Designing a minibinder against a ricin B lectin domain

A phenylalanine in a loop is the landmark of this site on a ricin B lectin domain-containing protein from Candolleomyces. Our binder is a 67-residue minibinder that meets the site with two helices. All structures and binding effects here are computed estimates, and none has been tested at the bench.

Target sequence: MALVVGKKIITNVQHFNRVADLEGSAVNAPIIGFKRHGQANQIFNFEPTENTQVKISIRVGNQDVYVASVDPSAGAPLRGVDGGVFSLYTVHQRPGEVFKISIESGGRDLFWTLENDAEKTRVTLQPENGGANQLWAPEAV

Starting binder: NVLAIPESEATPSERAFVSSLRNFRRLQAILPDTEANRELLERKRGILREMLEEAERERREAERRAQ

Structure prediction before any mutation:
């Protein structure tokens, strides 16, 4: 299975009419599910670090913001933040060219989750649920 | 035929439809074959149909503007 590295548009597998999107291409905005249009705020750069962890950034104007959750907990949103702040995520490849994205908090893994396909639904961190709403499909840019 | 259009020539709605169709096929392959999942997939086919209709409308409008 290929490691998820570089610039991707990432589509929620259960809610396949939604891609991850930095709302309004704005610093400190939440990551949402939105209709695919392929502009910069839907392009997530997976930057590898050690041990399969990645930093994930989005281009906003002339800077990169990083997807972060400062105090990750069940239900917490993800935000694109500046100032050199970032979170480390683990990418879990799965059969079918799909993957899950997790962050550890308090001895447990929380996964990027899209709960429904309503426009601008926030991507949140949730315990593993076994469902396809925690699966993401990459499209190289 | 939306599936035959080169990506470089596709409209945003056509690209969105193709992406969604590809991911619908992934979802279909992942889900266990149960009555509940068959019903879910039928609802998801409805979403694809609406997206295709939007892409077709967008193409017709673009062609009219080029005349």
């Amino acid at each position: 299975m290929a490691l998820v590295v570089g610039k991707k548009i990432i589509t929620n597998v259960q809610h396949f009419n939604r891609v991850a999107d930095l709302e309004g291409s704005a610093v400190n905005a939440p990551i949402i599910g939105f209709k695919r249009h392929g502009q910069a705020n839907q392009i997530f750069n997976f930057e590898p670090t050690e041990n399969t962890q990645v930093k994930i950034s989005i281009r906003v104007g002339n800077q990169d913001v990083y997807v972060a959750s400062v105090d990750p907990s069940a239900g917490a949103p993800l935000r694109g933040v500046d100032g050199g702040v970032f979170s480390l995520y683990t990418v879990h490849q799965r059969p079918g060219e799909v993957f899950k994205i997790s962050i550890e908090s308090g001895g447990r893994d929380l996964f990027w989750t899209l709960e429904n396909d309503a426009e601008k639904t926030r991507v949140t961190l949730q315990p593993e649920n076994g469902g396809a709403n925690q699966l993401w499909a990459p499209e190289a840019v | 035929n939306v599936l035959a259009i080169p990506e470089s020539e596709a409209t945003p709605s056509e690209r969105a439809f193709v992406s969604s169709l590809r991911n619908f096929r992934r979802l279909q392959a992942i889900l266990p074959d149960t009555e509940a999942n068959r019903e879910l997939l039928e609802r998801k086919r409805g979403i694809l149909r609406e997206m295709l209709e939007e892409a077709e409308r967008e193409r017709r409008e673009a062609e009219r503007r080029a005349q």

The phenylalanine is target F16, and at the start binder S20, F24, L27, K44 and L48 gather around it. To either side, binder R26 and E54 form salt bridges with target E97 and K35. Each round edits the reference, meaning the best design so far. Edits always belong to the binder.

Round 1. The edit is S13N, in helix 1, where the serine only grazes target K35. After S13N, the binder is predicted to gain affinity over the starting design. The asparagine hydrogen-bonds to K35, probably because its amide reaches farther than the serine hydroxyl. S13N enters the reference.

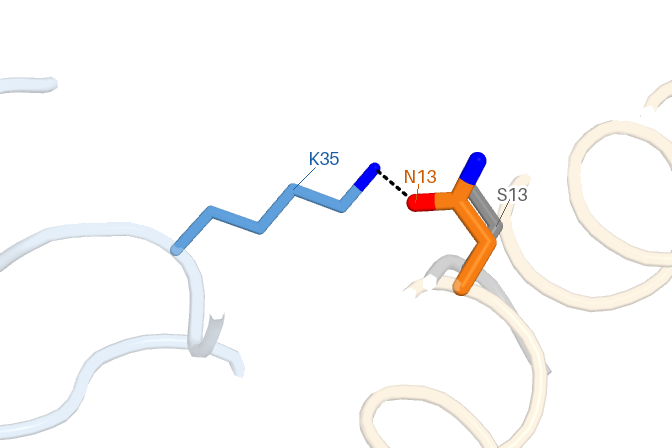
S13N beside target K35, with the old side chain in gray, the new one in orange and target residues in blue. Only one of the repeated predictions is pictured each time, with dashes for its possible hydrogen bonds; the discussion ignores those that don't recur across predictions.

Round 2. N23F and K44E come together. Binder N23, in helix 1, rests against target T11, while K44, in helix 2, lies on target F16 and hydrogen-bonds to the backbone of target Q14. This variant is expected to bind far more weakly than the reference. The model finds no reliable placement for it. The ring may crowd the interface, and glutamate cannot donate the lysine's hydrogen bond, but we cannot separate the two effects. Neither edit is kept.

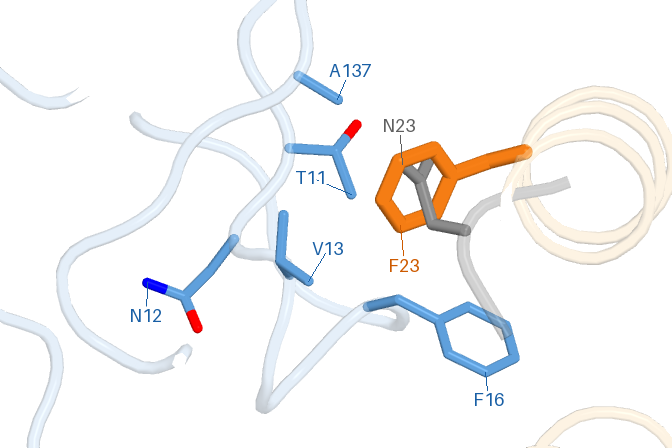
N23F with target T11, N12, V13, F16 and A137.

Round 3. S19Q and N23H both fall in helix 1. Binder S19 skims target T11, R36 and E139, and binder N23 leans on target T11. Against the reference, predicted binding is far weaker. Again the binding geometry is uncertain. Both side chains grow, so crowding is plausible, though either could be responsible. The reference stands.

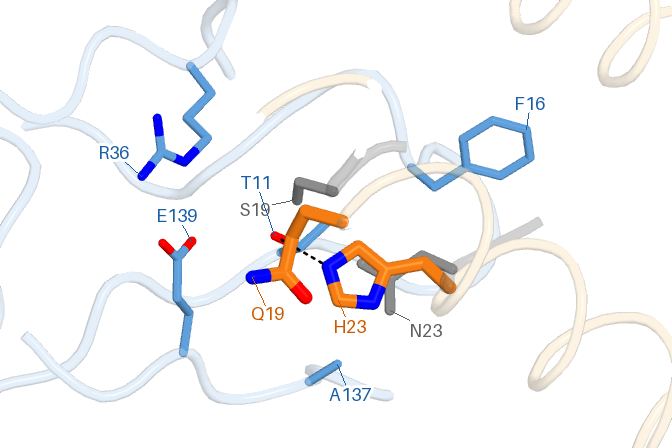
S19Q and N23H with target T11, F16, R36, A137 and E139.

Round 4. S20G removes a helix 1 side chain from a residue that touches target F16 and hydrogen-bonds to its backbone. With this edit, the modelled binder holds the target far more tightly. Glycine makes only slight contact with F16, but its neighbors shift: binder S19 hydrogen-bonds to target T11, and binder R15 lies against target R36 despite their like charges. Binder N23 moves from target T11 to V13 and F16, and binder R26 loses target E97 and A137. Glycine usually costs helix stability, so the likely compensation is room for the helix to settle better. S20G is carried forward.

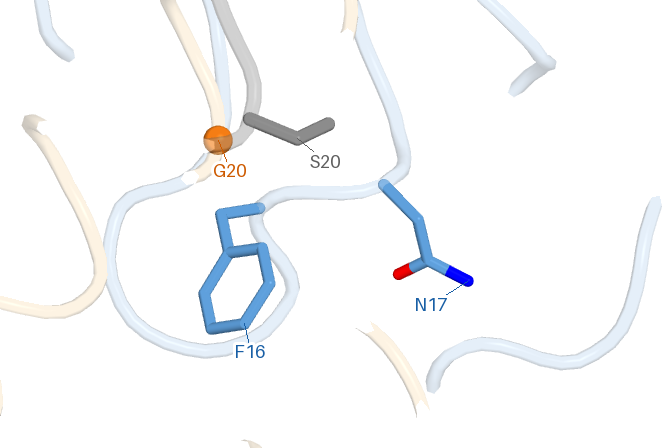
S20G with target F16 and N17.

Round 5. N23Q and F24L alter adjacent helix 1 residues, the first touching target V13 and F16, the second F16. Introducing the pair lowers predicted affinity. Both new residues keep those partners. Binder R15 gains a salt bridge to target E139 and binder L27 gains contact with F16, but binder S19 loses its hydrogen bond to target T11. The longer amide or the missing ring could be at fault, and both edits are dropped.

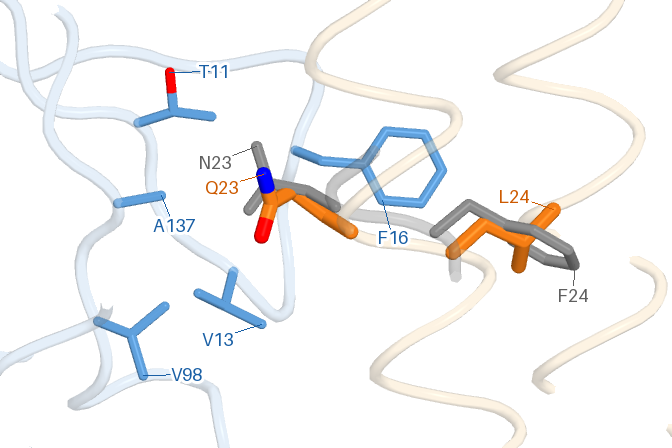
N23Q and F24L with target T11, V13, F16, V98 and A137.

Round 6. E56R reverses a charge in helix 2, at a position with no lasting target contact. Our model suggests that recognition of the target is essentially unaffected. The arginine finds no partner either, which probably explains the indifference. The reference keeps E56.

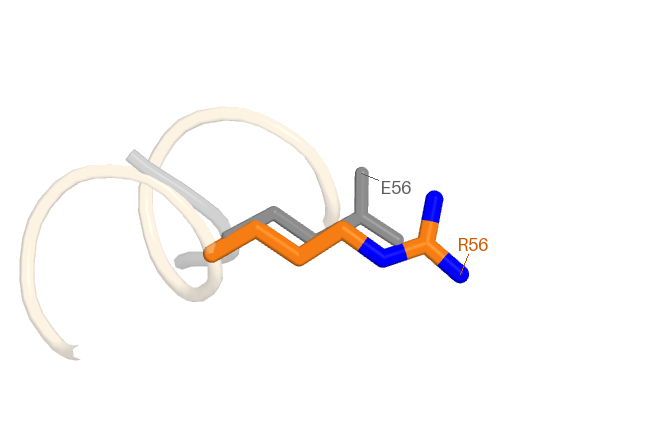
E56R, with no target residue near enough to be drawn.

Round 7. E54W replaces the helix 2 glutamate that forms a salt bridge with target K35. After this edit, we expect a loss of affinity relative to the reference. Tryptophan merely brushes K35. An aromatic ring can attract a lysine, but here it seems a poor substitute for a negative charge. E54 stays.

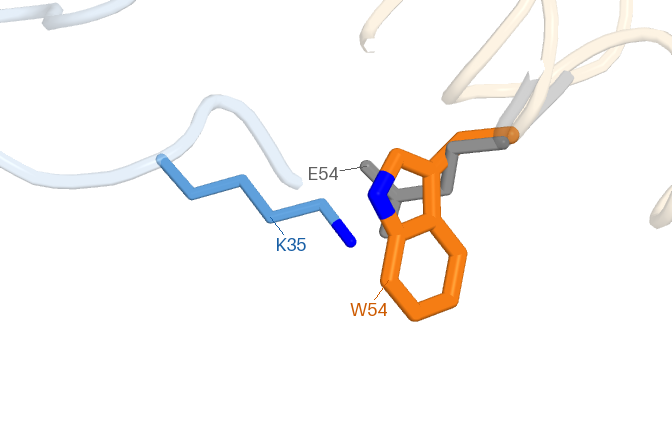
E54W beside target K35.

Round 8. N23S shortens the residue lying against target V13 and F16. The variant is predicted to bind far more weakly than the reference. Serine still touches both, while binder N13 loses its hydrogen bond to target K35. Serine may fill the space too poorly to steady the helix, though the contacts do not fully explain so large a drop. The edit is discarded.

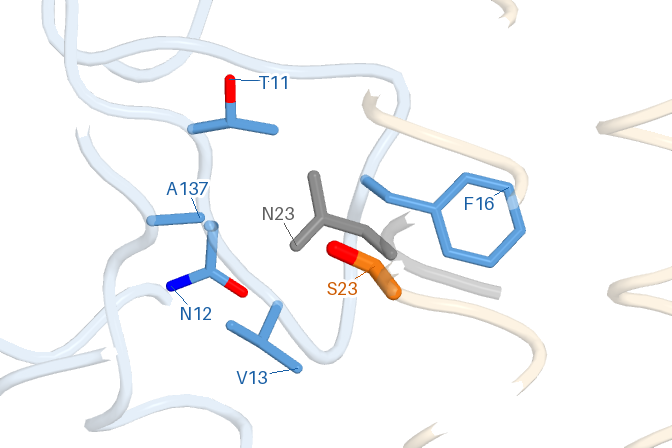
N23S with target T11, N12, V13, F16 and A137.

Round 9. E54Y again changes the salt-bridge partner of target K35. Compared with the reference, computed binding is far weaker. Tyrosine makes no stable contact with the target, and the hydrogen bond from binder N13 to K35 also disappears. Together with tryptophan, this suggests that the charge is what matters at position 54. The reference is unchanged.

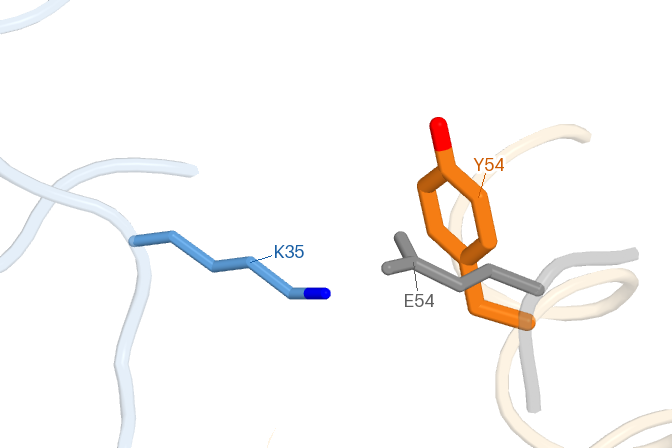
E54Y beside target K35.

Round 10. A16S and S19T are both in helix 1, where A16 sits against target R36 and S19 hydrogen-bonds to target T11. With these edits, the binder is predicted to hold the target more loosely. The new serine scarcely reaches R36, the threonine touches target T11 without the hydrogen bond, and binder N13 lets go of target K35. Either small change could have disturbed the fit, and neither is retained.

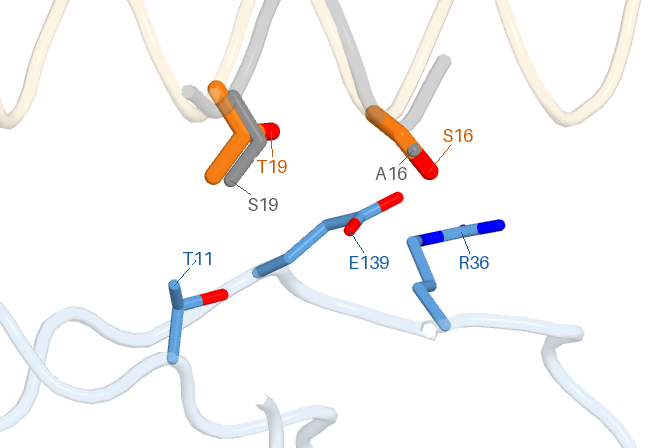
A16S and S19T with target T11, R36 and E139.

Round 11. A16D puts a negative charge in place of the alanine next to target R36. Introducing it sharply reduces predicted affinity. The aspartate does form a salt bridge, with target K35, but binder positions 15 and 16 both lose contact with R36. Binder E7 also moves away from the like-charged target E139. The new ion pair apparently cannot repay the lost close fit, and aspartate is a poorer helix former than alanine. A16 remains.

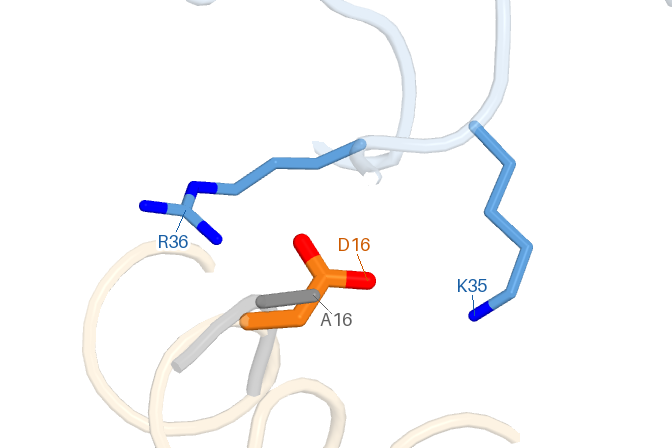
A16D with target K35 and R36.

Round 12. N23H now comes alone, at the position facing target V13 and F16. Our model suggests that it greatly hinders recognition. Histidine keeps both partners, binder R26 gains a hydrogen bond to the backbone of target P95, and binder L27 gains contact with F16. However, binder N13 and R15 lose target K35 and R36 respectively, and binder E7 drifts from target E139. The ring may be pushing the helix out of position. The edit is rejected.

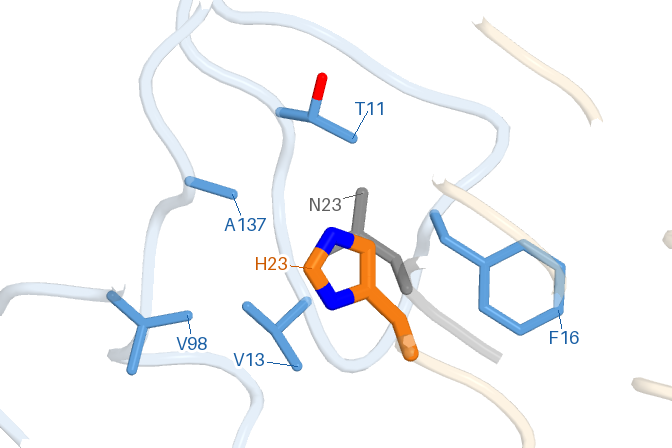
N23H with target T11, V13, F16, V98 and A137.

Round 13. L48K changes a helix 2 leucine that contacts target F16. After L48K, the binder is expected to lose affinity. Lysine still reaches F16, but binder R15 loses target R36 and binder N23 loses target V13. A flexible, charged side chain probably shields the ring less well than leucine. We keep L48.

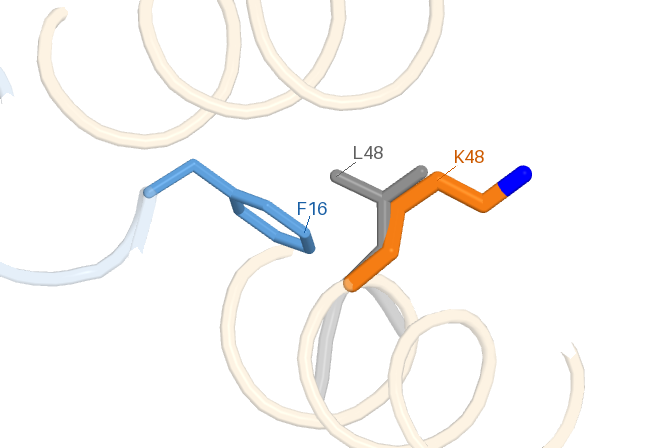
L48K beside target F16.

Round 14. I47Q replaces a helix 2 isoleucine that rests on target F16 and N17. The variant will presumably bind far more weakly than the reference. Glutamine gives up both contacts and hydrogen-bonds to target D117 instead. Such a bond competes with water and is likely worth less than the nonpolar contact it replaces. I47 stays.

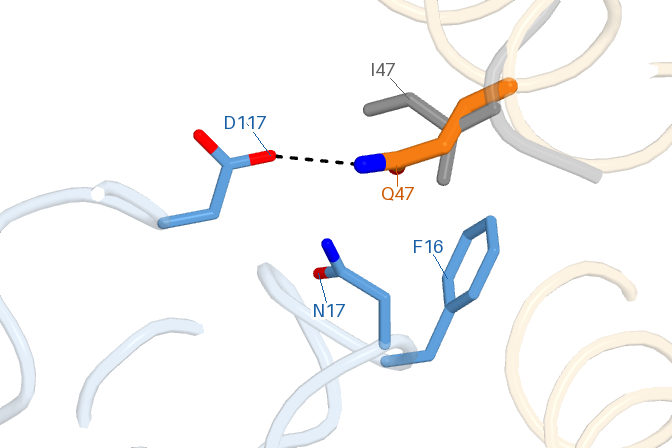
I47Q with target F16, N17 and D117.

Round 15. N13K replaces the asparagine that hydrogen-bonds to target K35. Relative to the reference, predicted binding is weaker. The new lysine has no persistent partner, and the salt bridge between binder E54 and K35 is lost too. Repulsion between the two lysines is a reasonable explanation. N13 is retained.

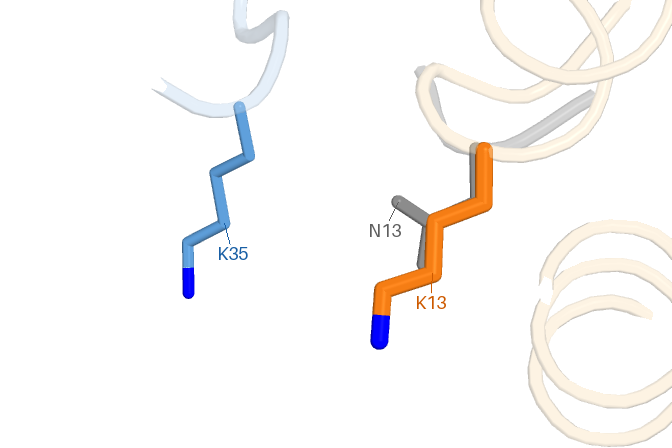
N13K beside target K35.

Round 16. F24T exchanges the helix 1 ring that meets target F16 for a small polar side chain. With this edit, the binder is predicted to hold the target far more loosely. No dependable complex emerges, so we cannot read new contacts. Leucine preserved the F16 contact in round 5, which suggests that threonine offers too little nonpolar surface. F24 stays.

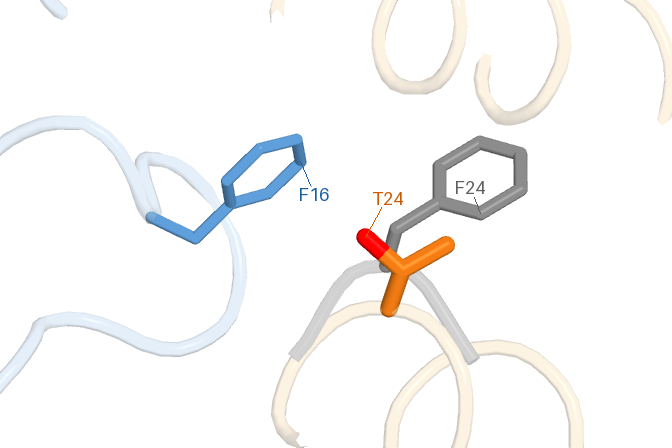
F24T beside target F16.

Round 17. T11L and N23T come together. Binder T11 lies in a loop with no regular target contact, and binder N23 touches target V13 and F16. Introducing the pair raises predicted affinity. The leucine also stays clear of the target, while the new threonine contacts target T11 as well as V13 and F16. Binder R26 trades a backbone hydrogen bond with target G96 for one with E97, and regains its E97 salt bridge and A137 contact. Binder R15 eases away from the like-charged target R36. Threonine's compact, branched shape may suit a spot where serine and histidine fared poorly, but neither edit is tested alone. Both enter the reference.

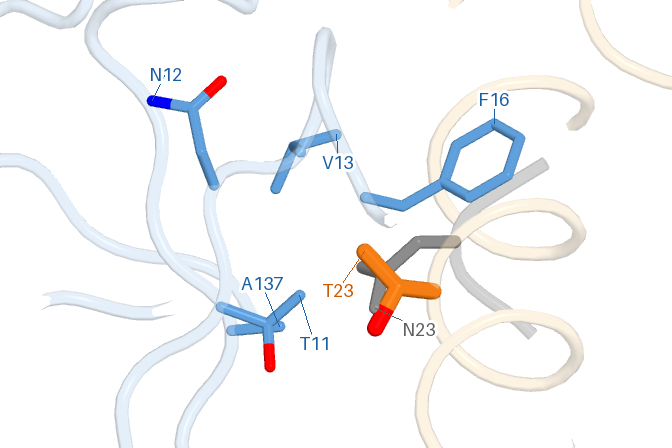
N23T with target T11, N12, V13, F16 and A137.

Round 18. A16Q and L27A both lie in helix 1. Binder A16 abuts target R36, and binder L27 spans target V13, Q14 and F16. Our model suggests that the pair severely impairs recognition. It cannot place the binder with any certainty. Glutamine may crowd R36 and alanine may leave a cavity, but their shares are unknown. Both edits are dropped.

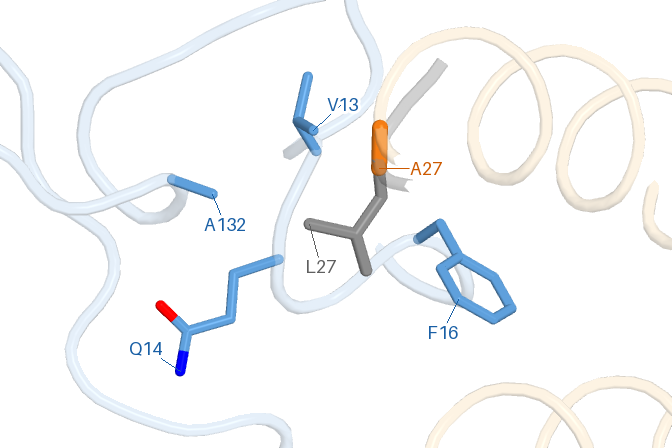
L27A with target V13, Q14, F16 and A132.

Round 19. The edits are R15V and T23F, in helix 1. Binder R15 now only skims target R36, while binder T23 fits against target T11, V13 and F16. After these edits, we expect a large loss of affinity. The complex is again poorly defined. Every variant with a ring at position 23 has fared badly, which points to crowding, although valine may contribute. The reference stands.

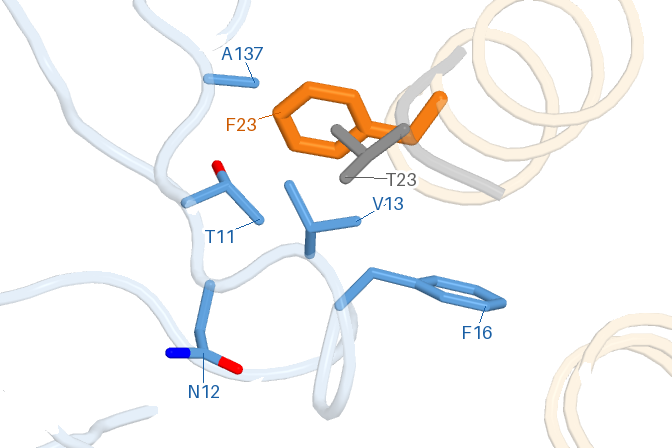
T23F with target T11, N12, V13, F16 and A137.

The best design overall is that of round 17, carrying T11L, S13N, S20G and N23T. It is predicted to bind far better than the starting design, and its interface is modelled with confidence.

Final binder: NVLAIPESEALPNERAFVSGLRTFRRLQAILPDTEANRELLERKRGILREMLEEAERERREAERRAQ

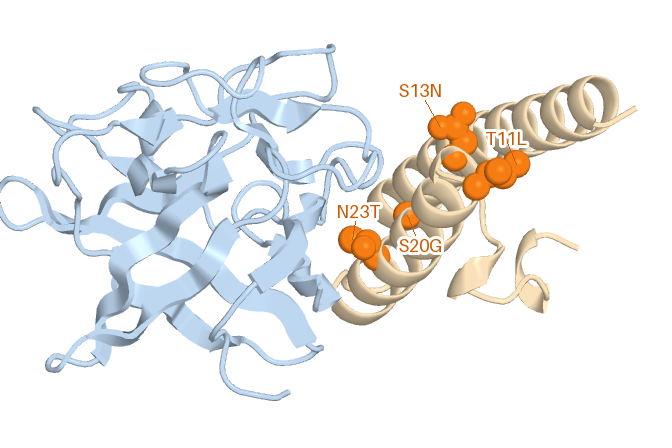
The final complex, with the target in pale blue, the binder in pale orange and side chains that differ from the start as orange spheres.

What does this target want? The predictions favor enclosing target F16 with the nonpolar binder residues F24, L27, I47, L48 and M51, while binder K44 hydrogen-bonds to the backbone of target Q14. Along helix 1 they favor small residues: alanine at 16, serine at 19 and especially glycine at 20. The best design has threonine at 23, although its benefit is seen only alongside T11L.

At the edges, the predictions favor complementary polar groups. Target K35 takes a neutral hydrogen-bond acceptor at binder position 13 and a negative charge at 54, and target E97 pairs with binder R26. They disfavor rings at binder positions 23 and 54, serine at 23, aspartate at 16, lysine at 13, and polar replacements at 24, 47 and 48, even when a replacement brings a new hydrogen bond or salt bridge.